Designing a minibinder against a DUF4102 domain-containing protein

How can a small protein cover an oily surface while accommodating the charges around it? The site on this DUF4102 domain-containing protein from Sphingomonadaceae is mostly helical, with aliphatic and aromatic side chains bordered by acidic and basic ones. All structures and outcomes here are computed, and no binding measurement backs them.

Target sequence: MLNDAKIRAVKPRDKAFKLTDSNRLYLLVPPSGSKLWKWSYVYDGKQKTLALGSYPLISLVQARTLRDEARSQLAEGRDPSVIRKLKIEANLEAGRNTFERVARKWHENARSQWARIHADDVIRILERDVFPIIGALPLTDLTPPKVLEVLKIVEDRGAVETAKRLRQRISAVRHA

Starting binder: MKSFLQYARESLEEAEDNGGKPNPPLAIVMVASELHPELREQYEEAYKEHMAKVAKRRKERNQ

Co-folded model of the target and the binder:
Amino acid sequence: MLNDAKIRAVKPRDKAFKLTDSNRLYLLVPPSGSKLWKWSYVYDGKQKTLALGSYPLISLVQARTLRDEARSQLAEGRDPSVIRKLKIEANLEAGRNTFERVARKWHENARSQWARIHADDVIRILERDVFPIIGALPLTDLTPPKVLEVLKIVEDRGAVETAKRLRQRISAVRHA
Amino acid sequence: MKSFLQYARESLEEAEDNGGKPNPPLAIVMVASELHPELREQYEEAYKEHMAKVAKRRKERNQ
Repeated sequence: MLNDAKIRAVKPRDKAFKLTDSNRLYLLVPPSGSKLWKWSYVYDGKQKTLALGSYPLISLVQARTLRDEARSQLAEGRDPSVIRKLKIEANLEAGRNTFERVARKWHENARSQWARIHADDVIRILERDVFPIIGALPLTDLTPPKVLEVLKIVEDRGAVETAKRLRQRISAVRHA
Repeated sequence: MKSFLQYARESLEEAEDNGGKPNPPLAIVMVASELHPELREQYEEAYKEHMAKVAKRRKERNQ
């Protein structure tokens, strides 16, 4: 069983070595002096290793929690390495699903449905006035409250532009 | 604080006042209504109200 004092005191050696905790959790210490949490398991007859992160960013308590989650997934018949890979891929895809990406897909679908409001005019306004403000916003952040915040920002910006145009018209009338 | 429904109502009226041309709030309202069912219900309510107003105004002008 490991404790924090043992982990902090460990020095690298000429060859990588392991410090074992319980339930197949271990700390790998390569010659570089890194301290890497690993968990060994068997899935579908194959020996596998799950990387849980680096000490001290991942504490001993956190490593044990991550090991226990992986053990539970394995007990359910699921491969913890596959679950982690799918979670990473889902997070990357969520970051790629932005307001701009969805608005452009919406535009492709809407072109044939709108007789009164032209889809091409809508996308032009989005490109000019909206995407510079929120186009990169991930959809996971675009909640109904956030939509109201964006509408307020765009409304306030529109009021400033209207005031500028009115001032310009007043000046032009005086000089005409 | 304006609601989404109020933003939808006002942006539809502004578009009508400008010959049916959309505006930045309306563009946001339309895209957001596709993302959230509760916002879609509010947009559809505003749209029905708007179309009824437009139809009434056209009838009054033809009298």

The binder has 63 residues, so any higher number belongs to the target. Its second helix lies against target residues including W106, L126 and L151, while its first helix reaches toward E155. Each round mutates the current lead, initially the starting binder, and is judged against it.

Round 1. Y7W and P22R are tried together. Binder Y7 touches target L148 and L151 and hydrogen-bonds to E155, while P22 rests against I117, D121, V122 and I125. The pair is predicted to be deleterious and is dropped. W7 touches L151, K152 and E155 without the hydrogen bond, and R22 gives up proline's contacts to sit near target R128. Trading a snug nonpolar fit for like-charge repulsion is a plausible cause, though the mutations are not separated.

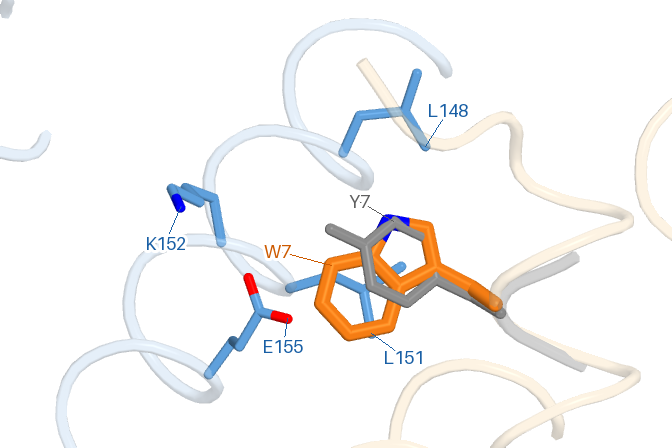
Y7W beside target L148, L151, K152 and E155, with the old side chain gray, the new one orange and target residues blue. Throughout, dashed lines are the polar contacts of just the one model drawn; the discussion ignores those that don't recur across predictions.

Round 2. K21R changes a binder loop residue with no persistent target contact. The mutation is predicted to be neutral, and the lead stays. R21 forms a salt bridge with target D121 but also approaches R124, and binder E16 loses its salt bridge to R116. These gains and losses may cancel.

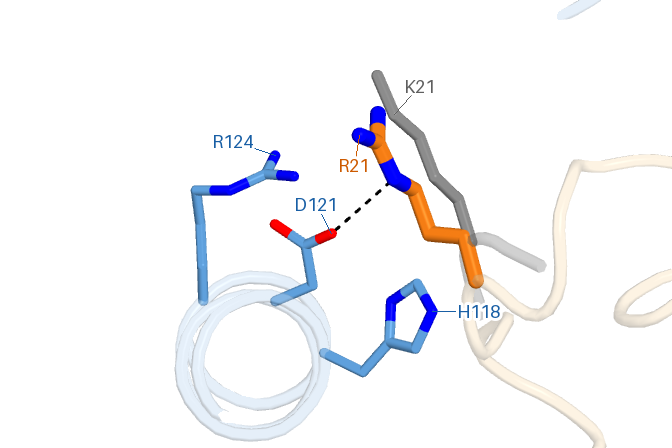
K21R with target H118, D121 and R124.

Round 3. H36Y and L39F come next. Binder H36 hydrogen-bonds to the backbone of target L142 and touches T143 and P144, while L39, in the third helix, meets P144 and V147. The prediction comes out level, so neither is kept. Y36 and F39 reproduce the old contacts, hydrogen bond included, which suggests that their rings fit but together add little.

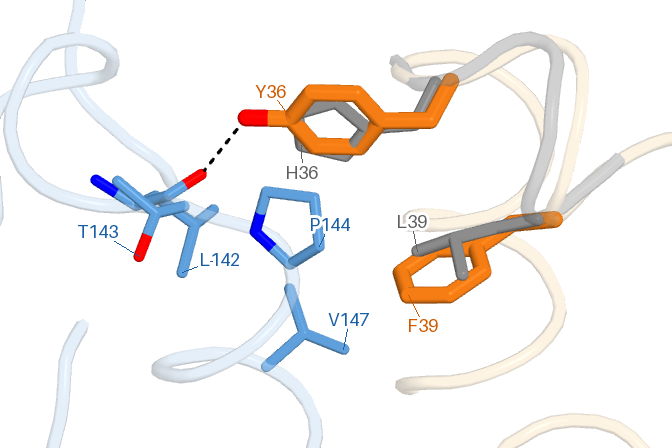
H36Y and L39F with target L142, T143, P144 and V147.

Round 4. V31I is paired with H36F. Binder V31 sits among target F99, A103 and W106, and H36 lies along the L142 to P144 stretch. This design comes out ahead in the prediction and becomes the current lead. I31 extends to L126, while F36 exchanges the backbone hydrogen bond for direct packing against L142, still touching T143 and P144. Better nonpolar coverage probably helps, but this round cannot divide the credit.

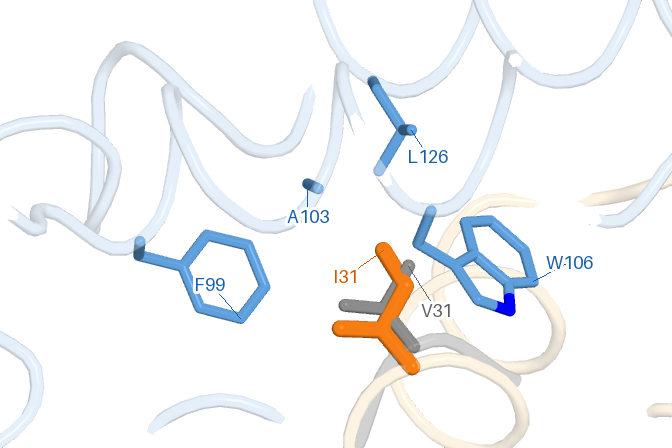
V31I with target F99, A103, W106 and L126.

Round 5. A27L enlarges a second-helix residue that touches only target L126. It is predicted to be beneficial and joins the lead. L27 keeps that contact and reaches W106, V122 and I125. Alanine apparently left a hydrophobic hollow unfilled, and leucine has the length to occupy it without burying a polar group.

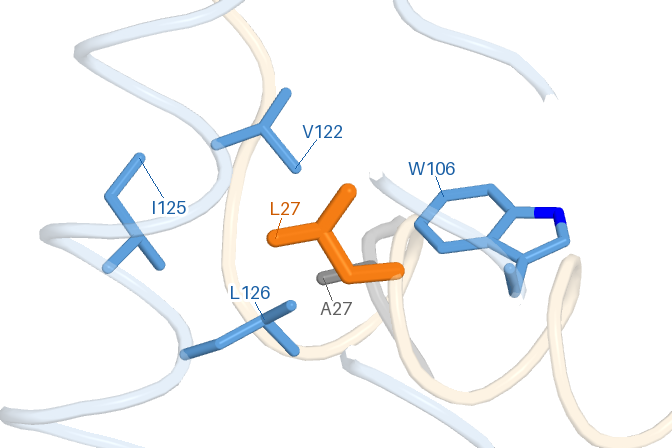
A27L with target W106, V122, I125 and L126.

Round 6. K2H accompanies M30I. Binder K2 makes a salt bridge with target E155, and M30 lies against W106 and W114. The pair comes out far behind in the prediction and is discarded. H2 has no lasting contact and I30 retains only W106. The binder also shifts, with F4 leaving V147 and L151 and Y7 leaving L148. That disturbance may matter more than either local loss, and either mutation could be responsible.

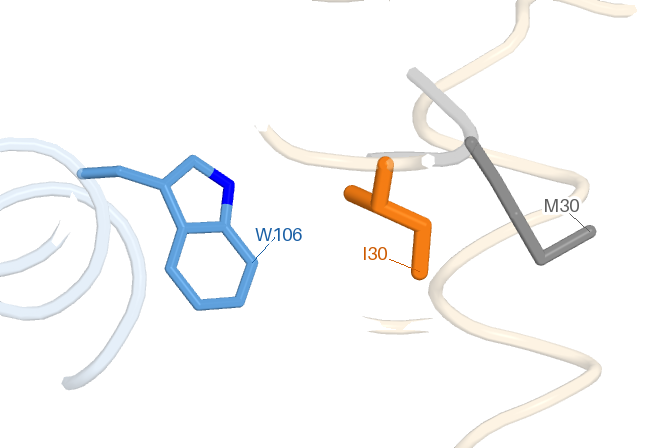
M30I near target W106, with the old binder superposed on the new pose.

Round 7. P25V replaces a proline near the start of the binder's second helix, where it touches target V154. The change is predicted to be strongly deleterious and is not kept. V25 adds L151, yet the binder moves, separating K2 from E155 and F4 from V147. Proline restricts the backbone and suits the first turn of a helix, so it may be holding this region in position.

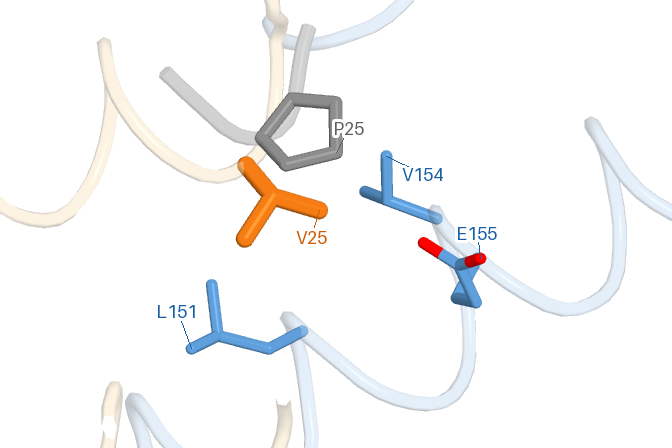
P25V with target L151, V154 and E155.

Round 8. G20Q adds a side chain to a binder loop residue that only grazes target H118. It comes out behind in the prediction, leaving the lead unchanged. Q20 finds no stable partner, and the binder settles differently, bringing L12 to I117 and E13 to R116 while loosening K2 and F4. Glycine may permit a turn that glutamine adopts less easily.

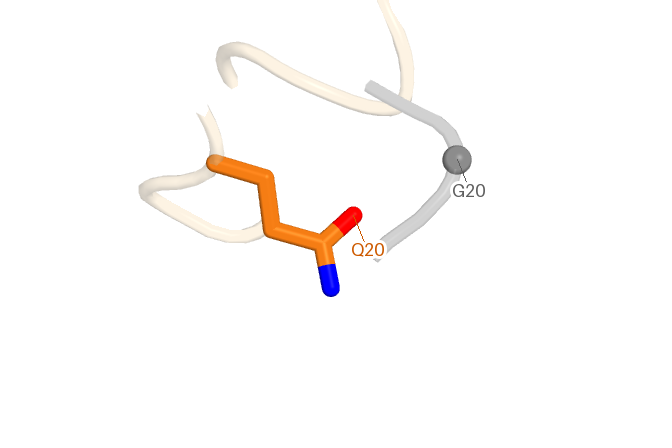
G20Q, with the old binder superposed on the new pose and no target residue close enough to draw.

Round 9. K2R and P24K are combined. Binder K2 pairs with target E155, and P24 rests on I125 and D129 at the head of the second helix. Together they are predicted to be deleterious, and both are dropped. R2 preserves the salt bridge, while K24 keeps proline's partners, adds V154 and forms a salt bridge with D129. The contacts do not explain the result, although a long side chain may be awkward at position 24.

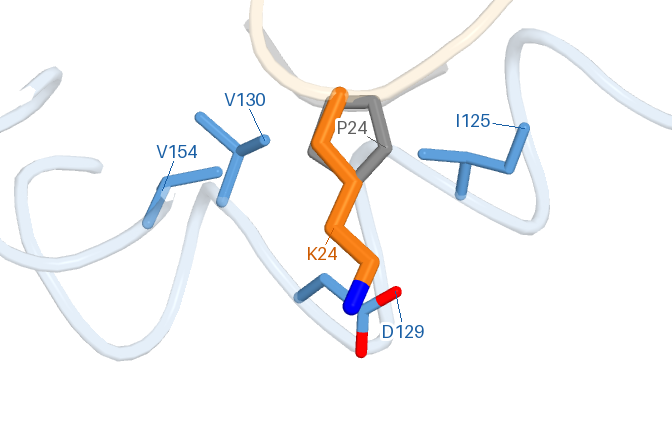
P24K with target I125, D129, V130 and V154.

Round 10. P25M offers a flexible replacement for the binder proline beside target V154. The prediction puts it behind the lead, so proline stays. M25 reaches L151 and E155 as well, but the binder shifts, and K2 and F4 lose the same partners as in round 7. Similar behavior from branched and unbranched replacements suggests that proline's ring is what matters.

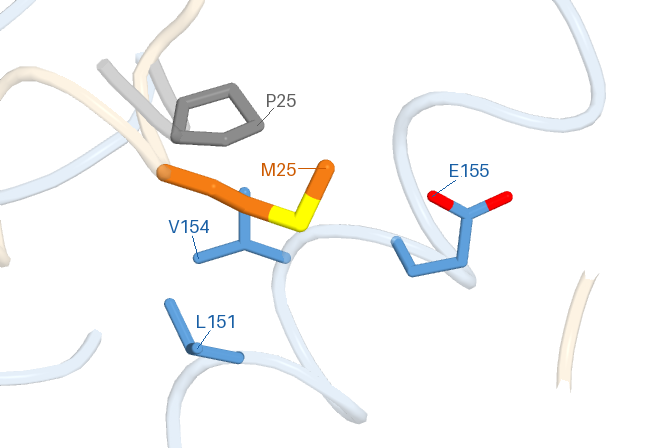
P25M with target L151, V154 and E155.

Round 11. M30R puts a charge at the binder position touching target W106 and W114. This mutation is predicted to be beneficial and is carried forward. R30 contacts only W106, and binder P22 gains contact with D121. Arginine can lie along an aromatic ring while its charged tip stays in water, which might suit this spot, though the contacts do not establish that. Losing W114 is evidently affordable, so it is unlikely to explain round 6 by itself.

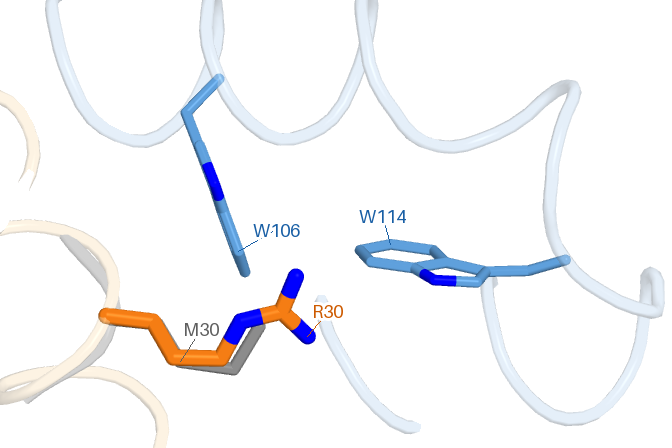
M30R with target W106 and W114.

Round 12. K2E arrives with L35M. Binder K2 is salt-bridged to target E155, and L35 touches V102 from the end of the second helix. The combination is predicted to be strongly deleterious and is set aside. E2 has no persistent contact, M35 spreads across F99, V102, L139 and L142, and the binder changes position. Charge reversal near E155 is a tempting explanation, but methionine's longer reach could also be displacing the helix.

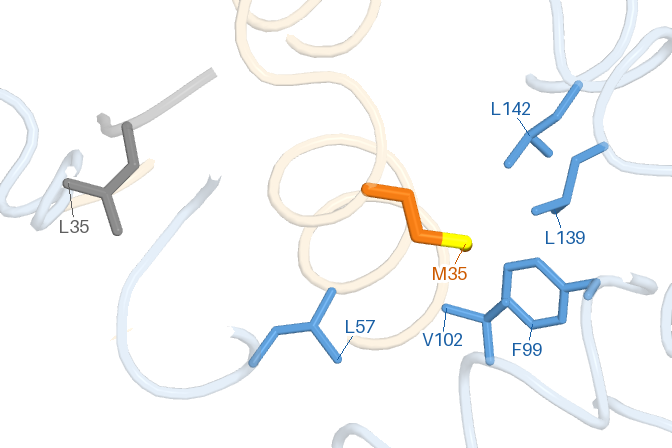
L35M with target L57, F99, V102, L139 and L142, with the old binder superposed on the new pose.

Round 13. Y7W returns, now with P24A. Binder Y7 contacts target L148, L151 and E155, and P24 contacts I125 and D129. The pair is predicted to be neutral, and the lead stands. W7 again exchanges L148 and the hydrogen bond for contact with K152, while A24 only brushes its neighbors. Tryptophan seems tolerable here, pointing toward P22R as the problem in round 1, although the lead has since changed.

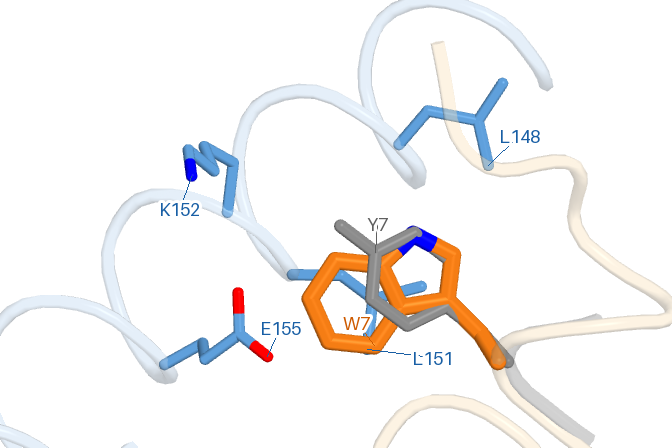
Y7W with target L148, L151, K152 and E155.

Round 14. A32V and L35W enlarge two second-helix residues, which touch target V147 and V102 respectively. They come out behind in the prediction and are not adopted. V32 still meets V147 and W35 adds L139, but binder L39 loses P144 and V147. Extra bulk at either position may push the third helix away.

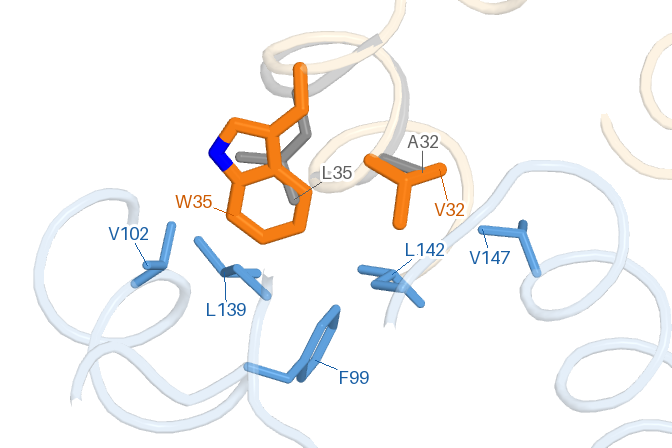
A32V and L35W with target F99, V102, L139, L142 and V147.

Round 15. K2D alone reverses the charge of the binder lysine paired with target E155. The prediction shows no real change, and K2 is retained. D2 loses the salt bridge and merely skims L148. That bridge therefore looks dispensable, as exposed ion pairs often are. Suspicion for rounds 6 and 12 moves toward M30I and L35M, though neither is tested alone.

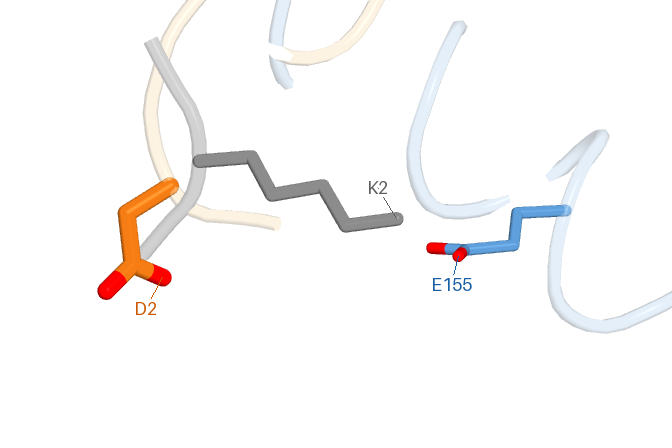
K2D with target E155.

Round 16. P24A is now tried by itself, removing the binder ring that rests on target I125 and D129. It is predicted to be neutral and is not taken up. A24 sits only lightly against I125, D129, V130 and V154. Unlike its neighbor P25, this proline appears replaceable, at least by something small.

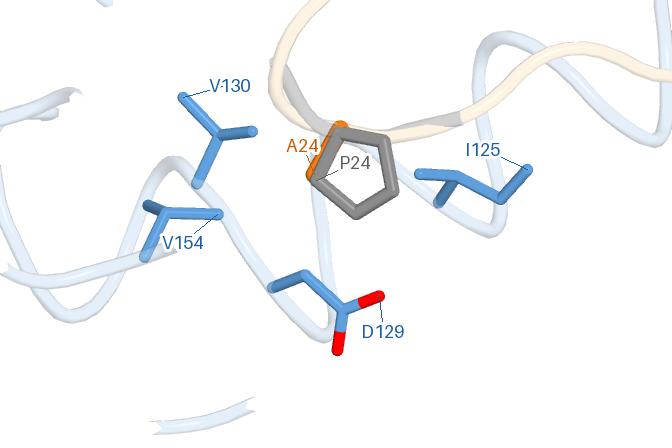
P24A with target I125, D129, V130 and V154.

Round 17. P24L places a larger hydrophobic residue at that same position beside target I125 and D129. The design falls far behind in the prediction, so P24 remains. L24 presses against I125, D129, V130 and V154, but binder P22 loses D121 and V122, and L35 loses V102. Leucine probably acts as a wedge. A size limit would fit the alanine and lysine results too.

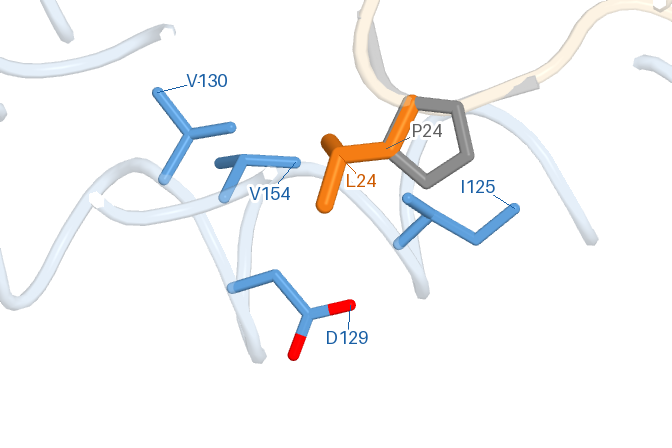
P24L with target I125, D129, V130 and V154, with the old binder superposed on the new pose.

Round 18. I31V undoes one mutation from round 4, at the binder residue touching target F99, A103, W106 and L126. The reversion is predicted to be neutral, and the lead keeps isoleucine. V31 loses only L126. Either H36F supplied most of the earlier gain, or L27 now covers L126 well enough to make the extra carbon redundant.

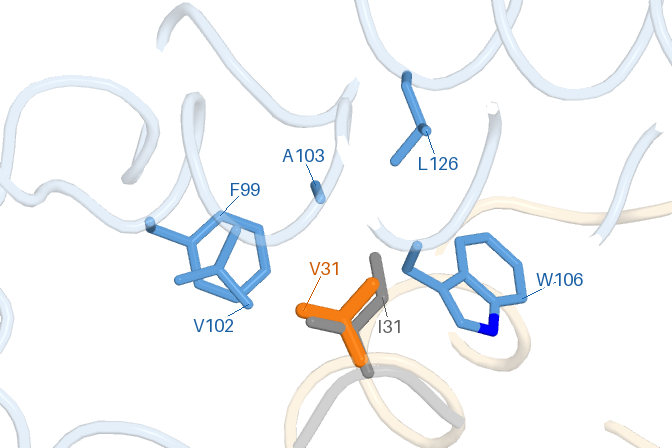
I31V with target F99, V102, A103, W106 and L126.

The best design is the lead from round 11, carrying A27L, M30R, V31I and H36F. It comes out far ahead of the starting binder in the prediction, and its interface is modelled with confidence.

Final binder: MKSFLQYARESLEEAEDNGGKPNPPLLIVRIASELFPELREQYEEAYKEHMAKVAKRRKERNQ

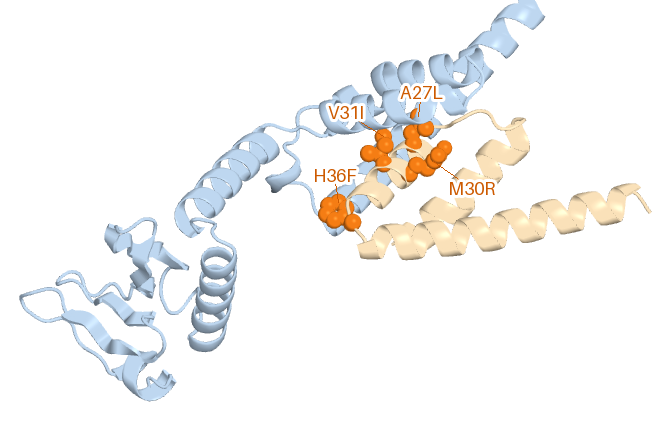
The final complex, with the target pale blue, the binder pale orange and side chains that differ from the start shown as orange spheres.

The predictions favor a binder whose second helix fills the target's hydrophobic surface without overfilling it. That means leucine at binder position 27 against target W106, V122, I125 and L126, isoleucine or valine at 31 against F99 and A103, and arginine at 30 beside W106. Phenylalanine at 36 appears to suit L142 through P144. Binder F4, Y7, I28, V29 and L39 cover the surface around target V147 and L151, although of these only Y7 and L39 are varied.

The predictions also favor keeping binder G20, P25 and probably P22, with proline or alanine at 24. They discourage long side chains at 24 and, less certainly, isoleucine at 30 or added bulk at 32 and 35. Salt bridges from positions 2, 21 and 24 show no clear predicted benefit, and extra contacts are best avoided when they unseat the rest of the binder.